Mutation notes on a minibinder against a Colwelliaceae NIPSNAP domain-containing protein

Target, a NIPSNAP domain-containing protein from Colwelliaceae: MKSLFLTMIIVMINFNVYAEDKPYTLGTVWEVSYIQVNDGKLEDYLKNLNSGYYPIYEEFKKKGWITSYKAISFSRNNPNDWNLMLLTEYPNWATFDRKEEEWEAIVDKVFKNKQAQESSDEDRKNIRVLWGSKIGREMIPVI

Starting minibinder, 73 residues: MIYEFYIRLPGGRRFPAEFDEDTNTFRVRDDDDEVYVLTVAPEFGLDDDGDDPPSDEAILRRLVTAMRFAMLQ

Predicted structure:
Amino acid sequence: MKSLFLTMIIVMINFNVYAEDKPYTLGTVWEVSYIQVNDGKLEDYLKNLNSGYYPIYEEFKKKGWITSYKAISFSRNNPNDWNLMLLTEYPNWATFDRKEEEWEAIVDKVFKNKQAQESSDEDRKNIRVLWGSKIGREMIPVI
Amino acid sequence: MIYEFYIRLPGGRRFPAEFDEDTNTFRVRDDDDEVYVLTVAPEFGLDDDGDDPPSDEAILRRLVTAMRFAMLQ
């Protein structure tokens, strides 16, 4: 492993927590992605996801690396709003410690070759705008 | 502070990346100038019920892995 991958050190957030009387417990890890699908392109986008994203995530689920995934369509609050949410549930933070080769083996299995993957990526970029993703932890209320 | 670096993806390509520790936001630019943005919870990487936090290298690996999934979307 070359040091070029480690040119930055990420600062850990320091927590000074000495009491555990919180109004919640922690559940699973969730990733939420906000997608603005171009007008009239929702079916095209979902078809693209059927050839890559969905089969890949199904394999991840079969291996227990994720526990669920969903796509939820929404009405827009304004004309230029995002209108699709992609959600992924992960069992814990440690699932992300899995070696790159294990993840890539599944991606390569689905796409067959790098040219097919690159073509799919290019097609997808032309029909949607990524607003970004957030990853966090489920908070389960203590009643 | 914003930390700038490169990440390596399959195929040997290097993509410029940055992490903004004030907003916990990770950004990566690919060869097509698509920018992928991932904001992580403040507790990212701290607790799978372990008493010891993972190393900075392990946290970076987690960020890169999560970003790779966003690139499929």

All structures and binding outcomes below were computed from predicted complexes, and none was measured.

Mutant 1, carrying Arg8Lys, Phe44Gln and Ala66Lys, was predicted to reduce affinity sharply compared with the starting design. The binder's loop residue Phe44 had rested against the target's Trp93, a contact Gln44 lost. In the binder's helix, Ala66 had sat against the target's Phe96, whereas the long Lys66 reached the target's Glu31 and Ile135, and the binder moved. Lys8 lost only a marginal contact. Disrupting two nonpolar contacts probably mattered most. The starting design remained the current lead.

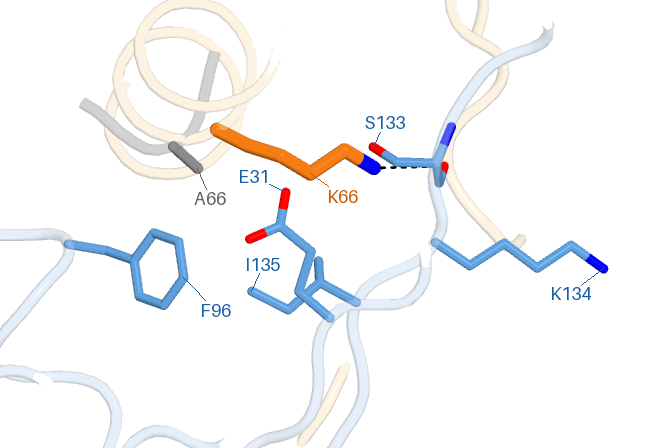
Ala66Lys near the target's Glu31, Phe96 and Ile135, with the old side chain gray, the new one orange and target residues blue. The close-ups each come from a single predicted structure, whose polar contacts are dashed; a bond that most other predictions lack is treated as absent in the text.

Mutant 2 combined Pro10Phe, Gly11Ser and Phe19Leu, and was flagged as probably tighter than the current lead. The binder's loop residue Pro10 had met only the target's Glu104. Phe10 spread across the target's Trp103, Glu104 and Val107, a partly greasy helix surface suited to an aromatic ring, and formed a backbone hydrogen bond to its Lys114. Ser11 added one to the target's Gln117, while position 19 stayed off the interface. As the binder resettled, its Arg13 paired with the target's Glu122. The loop plausibly supplied the gain, and all three mutations were carried forward.

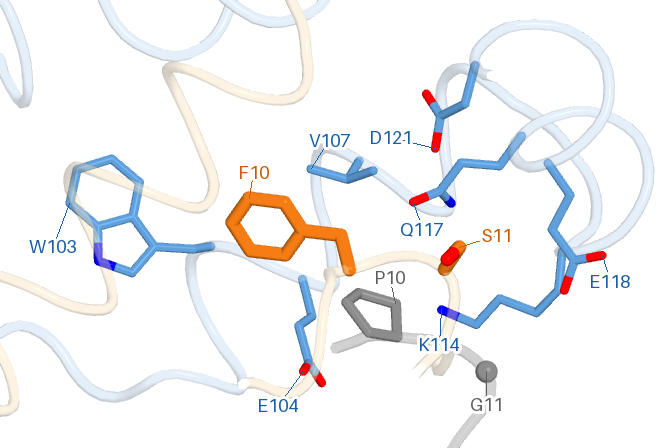
Pro10Phe and Gly11Ser near the target's Trp103, Glu104, Val107, Lys114 and Gln117, with the old binder laid onto the new pose.

For mutant 3, with Leu38Ala, Arg62Lys and Phe69Tyr, the predicted call was that binding went down. Leu38, on the binder's fourth strand, had covered the target's Ser133, Lys134 and Ile135, but Ala38 reached only Ser133. Lys62 kept the salt bridge to the target's Asp97 and lost its Trp93. Tyr69 stayed in the target's aromatic pocket and added hydrogen bonds to its Tyr57 and Arg98. These apparently could not offset the thinner packing and a displacement that cost the binder's Phe10 and Ser11 their backbone bonds. The mutant was dropped.

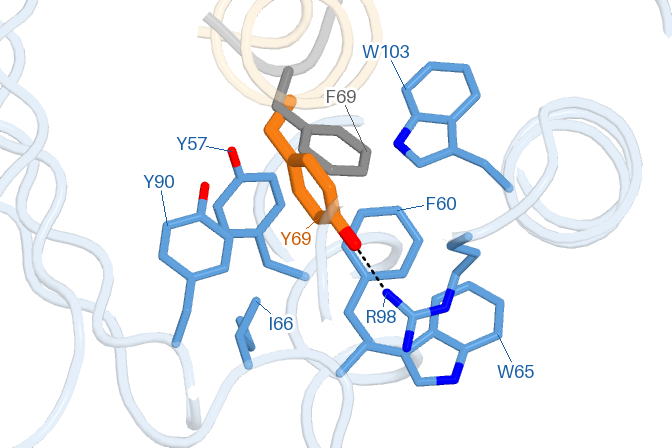
Phe69Tyr among the target's Tyr57, Phe60, Tyr90, Arg98 and Trp103.

In mutant 4, the modelled effect of Arg62Lys and Gln73Asn on binding was detrimental. This time the binder's Lys62 kept all of the arginine's partners. At the binder's C-terminus, Asn73 preserved the hydrogen bond to the target's Ser33 and the contact with its Leu86, but no longer lay against its Tyr53. Glutamine's extra methylene may help fill this site, though the lysine could share the blame. Neither was kept.

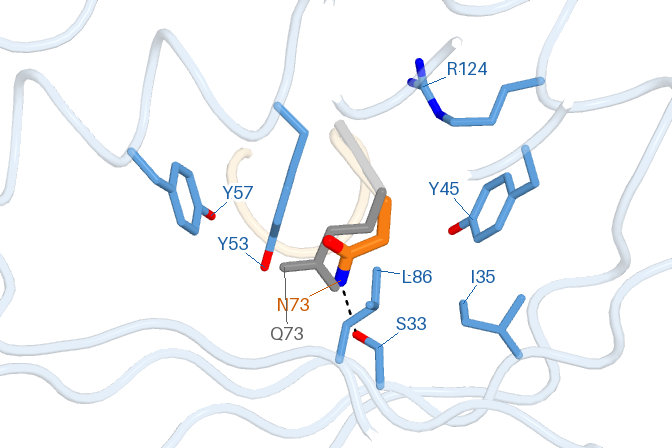
Gln73Asn near the target's Ser33, Tyr45, Tyr53 and Leu86.

With Phe10Tyr and Val40Leu in mutant 5, predicted binding worsened. The binder's Tyr10 only grazed the target's Glu104, giving up the phenylalanine's hold on the target's Trp103, Val107 and Lys114. On the binder's fourth strand, Leu40 nearly lost the target's Ile135, which valine had contacted well. The binder changed position, and its Ser11 and Arg13 also lost contacts. Either the added hydroxyl or the longer aliphatic chain may have spoiled a close fit, and both were discarded.

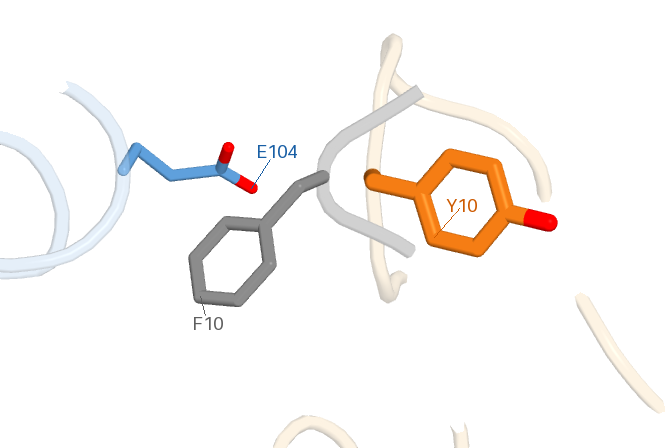
Phe10Tyr beside the target's Glu104, with the old binder laid onto the new pose.

In silico, the affinity of mutant 6, with Glu34Asp, Asp48Gln and Phe69Tyr, declined relative to the current lead. The binder's position 34 was peripheral before and after. Its loop residue Asp48 had formed a salt bridge with the target's Arg137, which neutral Gln48 reduced to a hydrogen bond. Tyr69 kept the phenylalanine's pocket contacts and added a backbone bond to the target's Tyr57. The lost charge pair was one plausible cause, but tyrosine at 69 had now appeared in two declining mutants. The current lead stood.

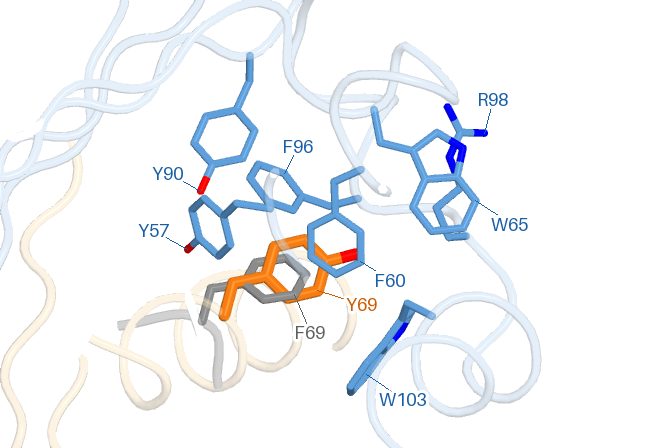
Phe69Tyr surrounded by the target's Tyr57, Phe60, Tyr90, Phe96 and Trp103.

Mutant 7, carrying Ser11Val, Leu38Ala and Asp48Val, was predicted to reduce affinity greatly compared with the current lead. The binder's Val11 still touched the target's Gln117 but lacked the backbone hydrogen bond. Ala38 again left the target's Lys134 and Ile135 uncovered, and Val48 lost the aspartate's links to the target's Trp93 and Arg137. Weakening three separate parts of the interface at once probably explained the size of the drop. None was retained.

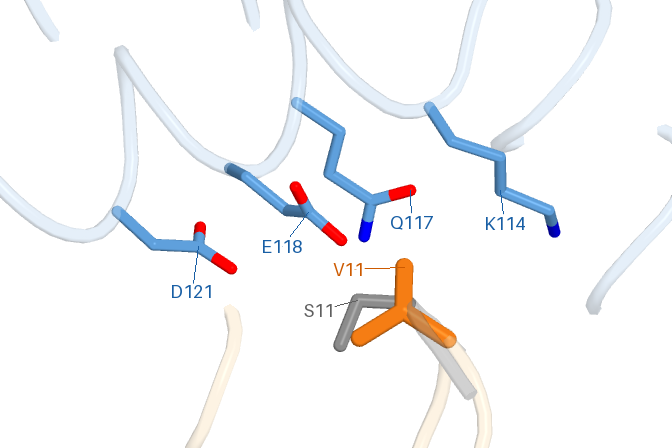
Ser11Val near the target's Lys114, Gln117, Glu118 and Asp121.

Mutant 8, with Phe44Met and Ala66Glu, was flagged as probably far looser than the current lead. The binder's Met44 lost the target's Trp93. Glu66 left the target's Phe96 and, although it hydrogen-bonded to the target's Ser133, put a negative charge beside its Glu31. The binder's Thr39 also lost both backbone bonds to the target's strand. Long side chains of either charge at 66 had now accompanied large predicted losses, suggesting limited room, though Phe44 was replaced both times. The mutant was set aside.

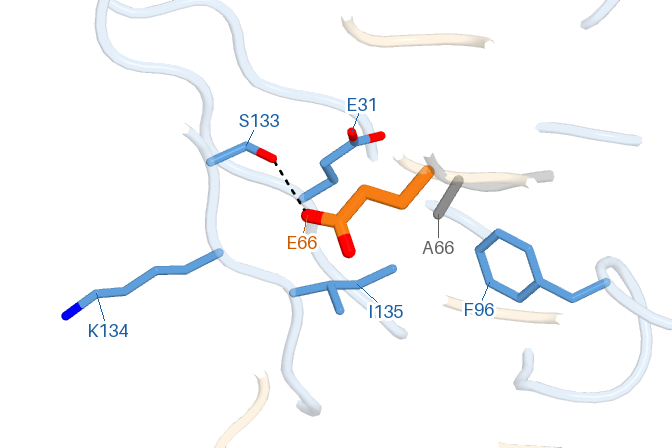
Ala66Glu near the target's Glu31, Phe96, Ser133 and Ile135.

For Leu38Ser and Phe44Leu in mutant 9, the computed call was that binding was down. Neither new binder residue held a lasting contact, so the packing against the target's Ser133 to Ile135 and its Trp93 disappeared, along with the backbone bond from the binder's Ala41 to the target's Ile135. Serine was presumably too small and polar to cover the strand. Glutamine, methionine and leucine at 44 had all missed the tryptophan, which pointed to a need for an aromatic ring. The current lead was unchanged.

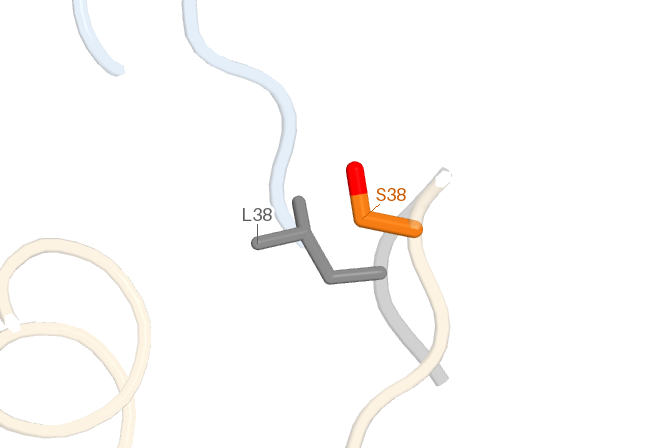
Leu38Ser, with the old binder laid onto the new pose and no target residue close enough to be drawn.

The predicted effect of Thr39Trp, Pro42Tyr and Arg68Asn in mutant 10 was strongly detrimental. The binder's Trp39 kept the backbone bonds to the target's Ser133 and Ile135 and added contact with its Gly132 and Lys134. Tyr42 found no partner where proline had had only a faint one. In the binder's helix, short, neutral Asn68 lost the arginine's salt bridge to the target's Glu100. That was the clearest direct loss, although the binder's Ser11 and Arg13 also lost polar contacts. All three mutations were dropped.

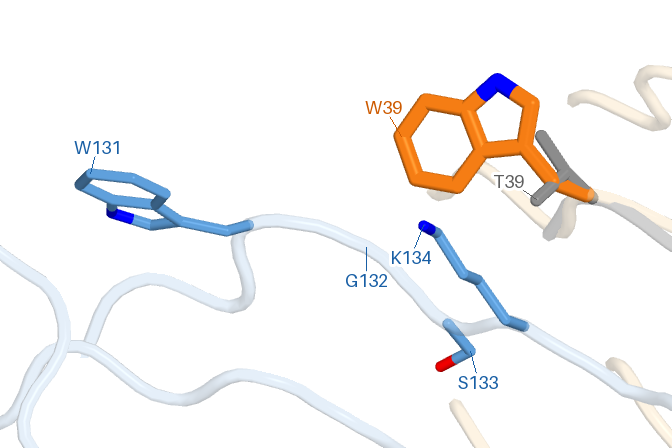
Thr39Trp alongside the target's Trp131, Gly132, Ser133 and Lys134.

With Phe69Leu and Ala70Ile in mutant 11, modelled binding improved. The binder's Leu69 remained against the target's Phe60, Tyr90 and Trp103, gave up its Phe96 and gained a backbone bond to its Tyr57. Next along the helix, Ile70 made firm contact with the target's Glu31 and Ser133, which alanine had only brushed, and the binder's Gln73 gained a hydrogen bond to that glutamate. A smaller residue in the pocket and a larger one beside it may have seated the helix better, but their contributions were not separated. This became the current lead.

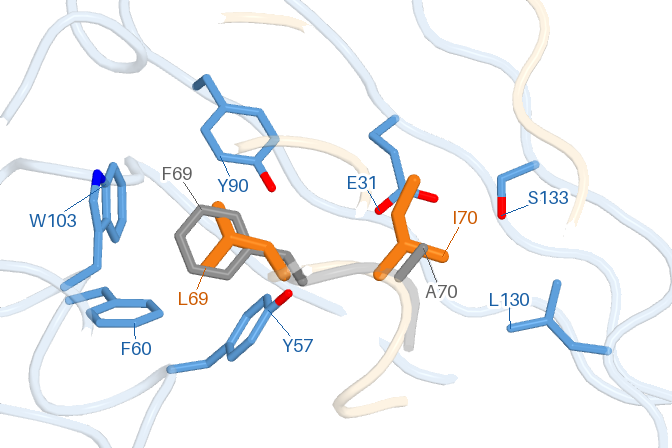
Phe69Leu and Ala70Ile near the target's Glu31, Tyr57, Phe60, Tyr90, Trp103 and Ser133.

In silico, the affinity of mutant 12, with Leu9Thr, Val37Thr and Glu43Gly, was on par with the current lead. The binder's position 9 had no stable contact either way, and position 43 remained marginal near the target's Trp93. Thr37 kept the bond to the target's Ser133, which ran between backbones and so probably tolerated a side chain of similar shape. The mutations were not adopted.

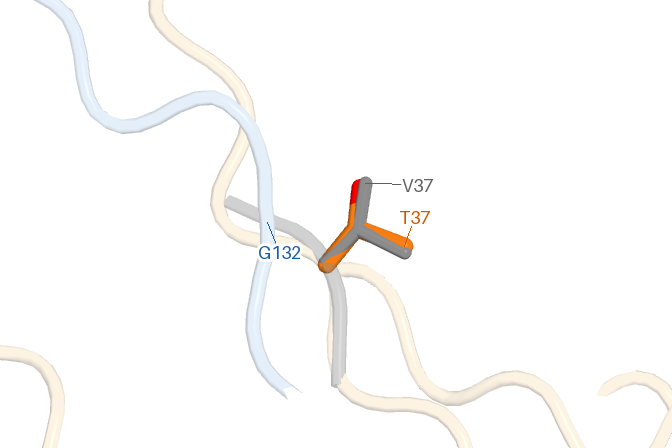
Val37Thr beside the target's Gly132.

Mutant 13, carrying Tyr36Phe, Asp56Arg and Ile59Val, was predicted to reduce affinity compared with the current lead. The binder's Phe36 kept the target's Leu130 and added its Gly132 and Ser133, while helix positions 56 and 59 stayed clear of the target. The binder's Arg8 lost a salt bridge to the target's Glu100, but the contacts at the mutated sites did not explain the decline. The current lead was kept.

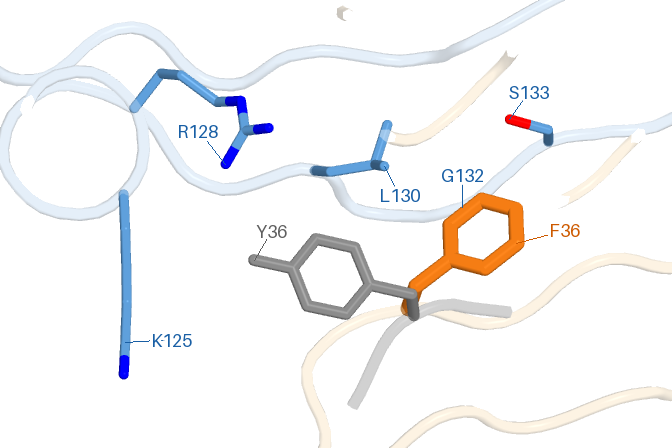
Tyr36Phe near the target's Leu130, Gly132 and Ser133.

Mutant 14, with Glu21Thr, Asp56Pro and Ile59Met, was flagged as probably indistinguishable from the current lead. None of these binder positions engaged the target consistently before or after, which probably explained the tolerance. A few outlying contacts lapsed, including a salt bridge from the binder's Arg13 to the target's Glu118. Nothing was carried forward.

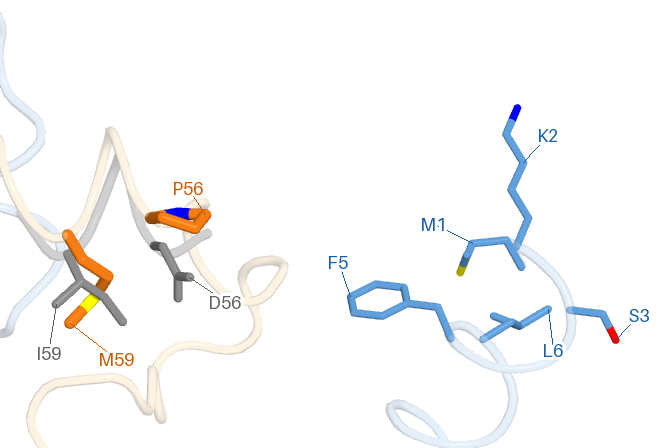
Asp56Pro and Ile59Met near the target's Met1, Lys2, Ser3, Phe5 and Leu6.

For mutant 15, with Arg13Gln, Asp30Lys and Leu72Met, the predicted call was that binding was flat. The binder's Gln13 lost salt bridges to the target's Glu118 and Glu122, and Lys30 lost one to the target's Lys125, which paired with the binder's Asp31 instead. Met72 kept the target's Ile56 and reached its Val107, but lost a backbone bond to its Arg124. The charge pairs seemed replaceable, or else the new contacts compensated. The current lead stayed.

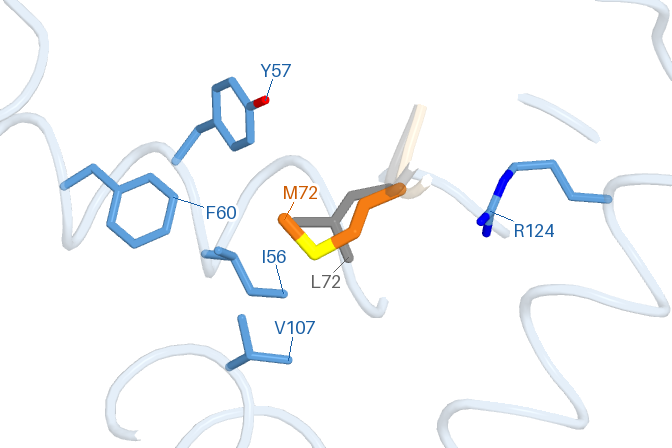
Leu72Met near the target's Ile56, Val107 and Arg124.

The computed effect of Val37Thr and Glu43Gly in mutant 16 was neutral. The binder's Thr37 again preserved the backbone bond to the target's Ser133, and Gly43 shed only a slight contact with the target's Trp93. The match with mutant 12 suggested that Leu9Thr had made little difference there. The pair was not kept.

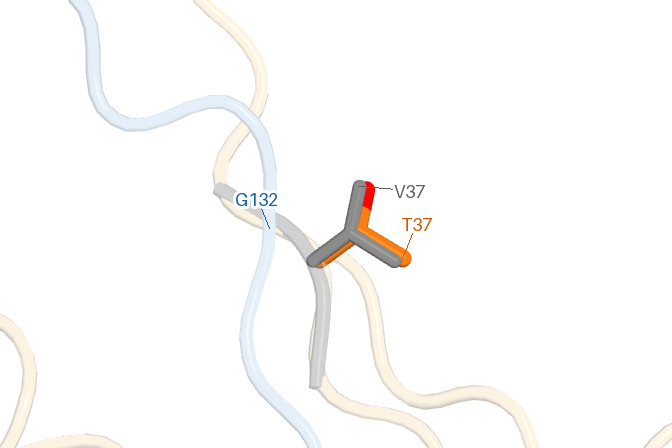
Val37Thr next to the target's Gly132.

With Glu21Thr and Asp56Pro in mutant 17, predicted binding held. Both binder positions again stayed off the interface, and comparison with mutant 14 implied that Ile59Met had also been roughly neutral. The binder's Asp47 lost its contacts with the target's Leu26 and Arg137 at no evident cost. The current lead was retained.

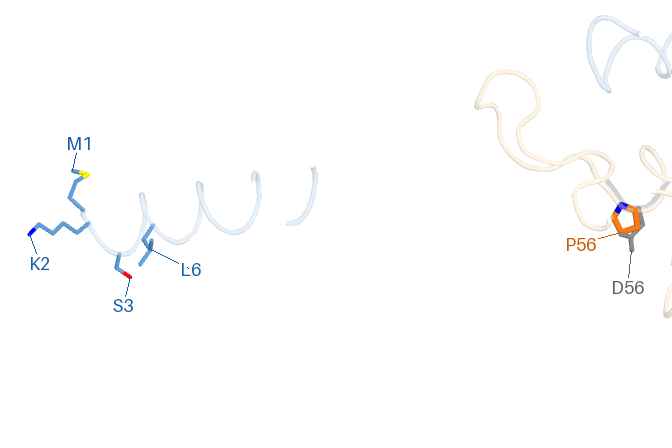
Asp56Pro near the target's Met1, Lys2, Ser3 and Leu6.

In silico, the affinity of mutant 18, with Ala41Ser and Pro42Gly, matched that of the current lead. The binder's Ser41 maintained the backbone hydrogen bond to the target's Ile135, and neither proline nor glycine at 42 had a lasting partner. With the main chain making the contact, small substitutions apparently mattered little. They were not adopted.

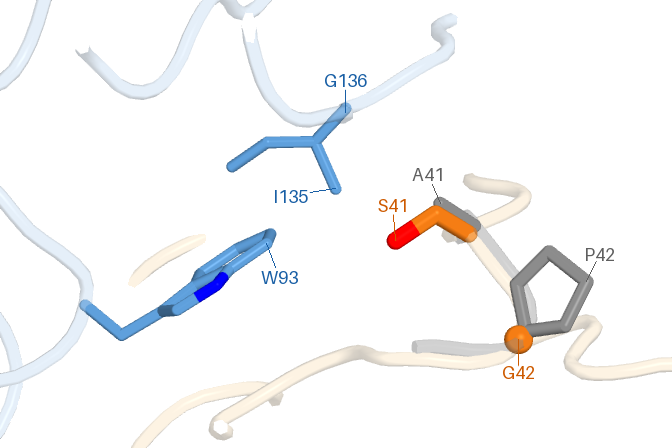
Ala41Ser and Pro42Gly near the target's Trp93, Ile135 and Gly136.

The best design overall was mutant 11, which carried Pro10Phe, Gly11Ser, Phe19Leu, Phe69Leu and Ala70Ile. It was predicted to bind better than the starting design, with a confidently modelled interface.

Final sequence: MIYEFYIRLFSGRRFPAELDEDTNTFRVRDDDDEVYVLTVAPEFGLDDDGDDPPSDEAILRRLVTAMRLIMLQ

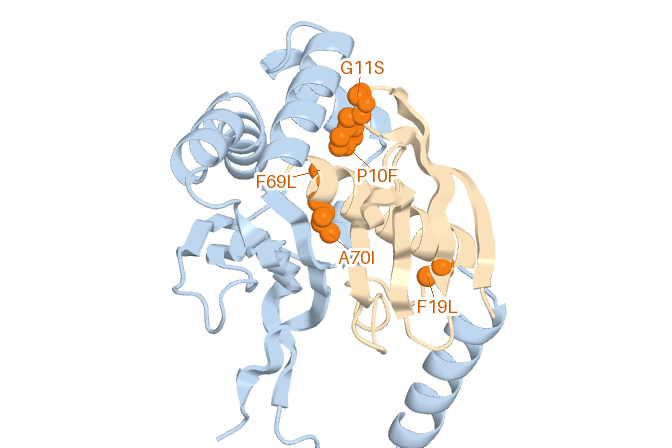
The whole final complex, with the target pale blue, the binder pale orange and side chains that differ from the start as orange spheres.

The predictions favored a binder that held this target with a strand, a helix and two loops, although every mutation was judged in combination with others. Binder positions 37, 39 and 41 paired through their backbones with the target's Ser133 and Ile135, and 37 and 41 accepted similar small side chains. Position 38 needed leucine's nonpolar bulk, with valine preferred at 40. In the helix, the favored set was a small Ala66 against the target's Phe96, Leu69 in its Phe60, Tyr90 and Trp103 pocket, Ile70 against its Glu31 and Ser133, and Gln73 reaching its Tyr53, with Arg62 and Arg68 facing its Asp97 and Glu100. In the loops, the models preferred Phe10 on the target's Trp103 and Val107, serine at 11, Phe44 against the target's Trp93, and aspartate at 48.

The changes to avoid, on these predictions, were long charged residues at binder position 66, small ones at 38, nonaromatic ones at 44, tyrosine at 10 or 69, and loss of the positive charge at 68. Binder positions 9, 21, 42 and 43, and the charges at 13 and 30, looked more open to variation.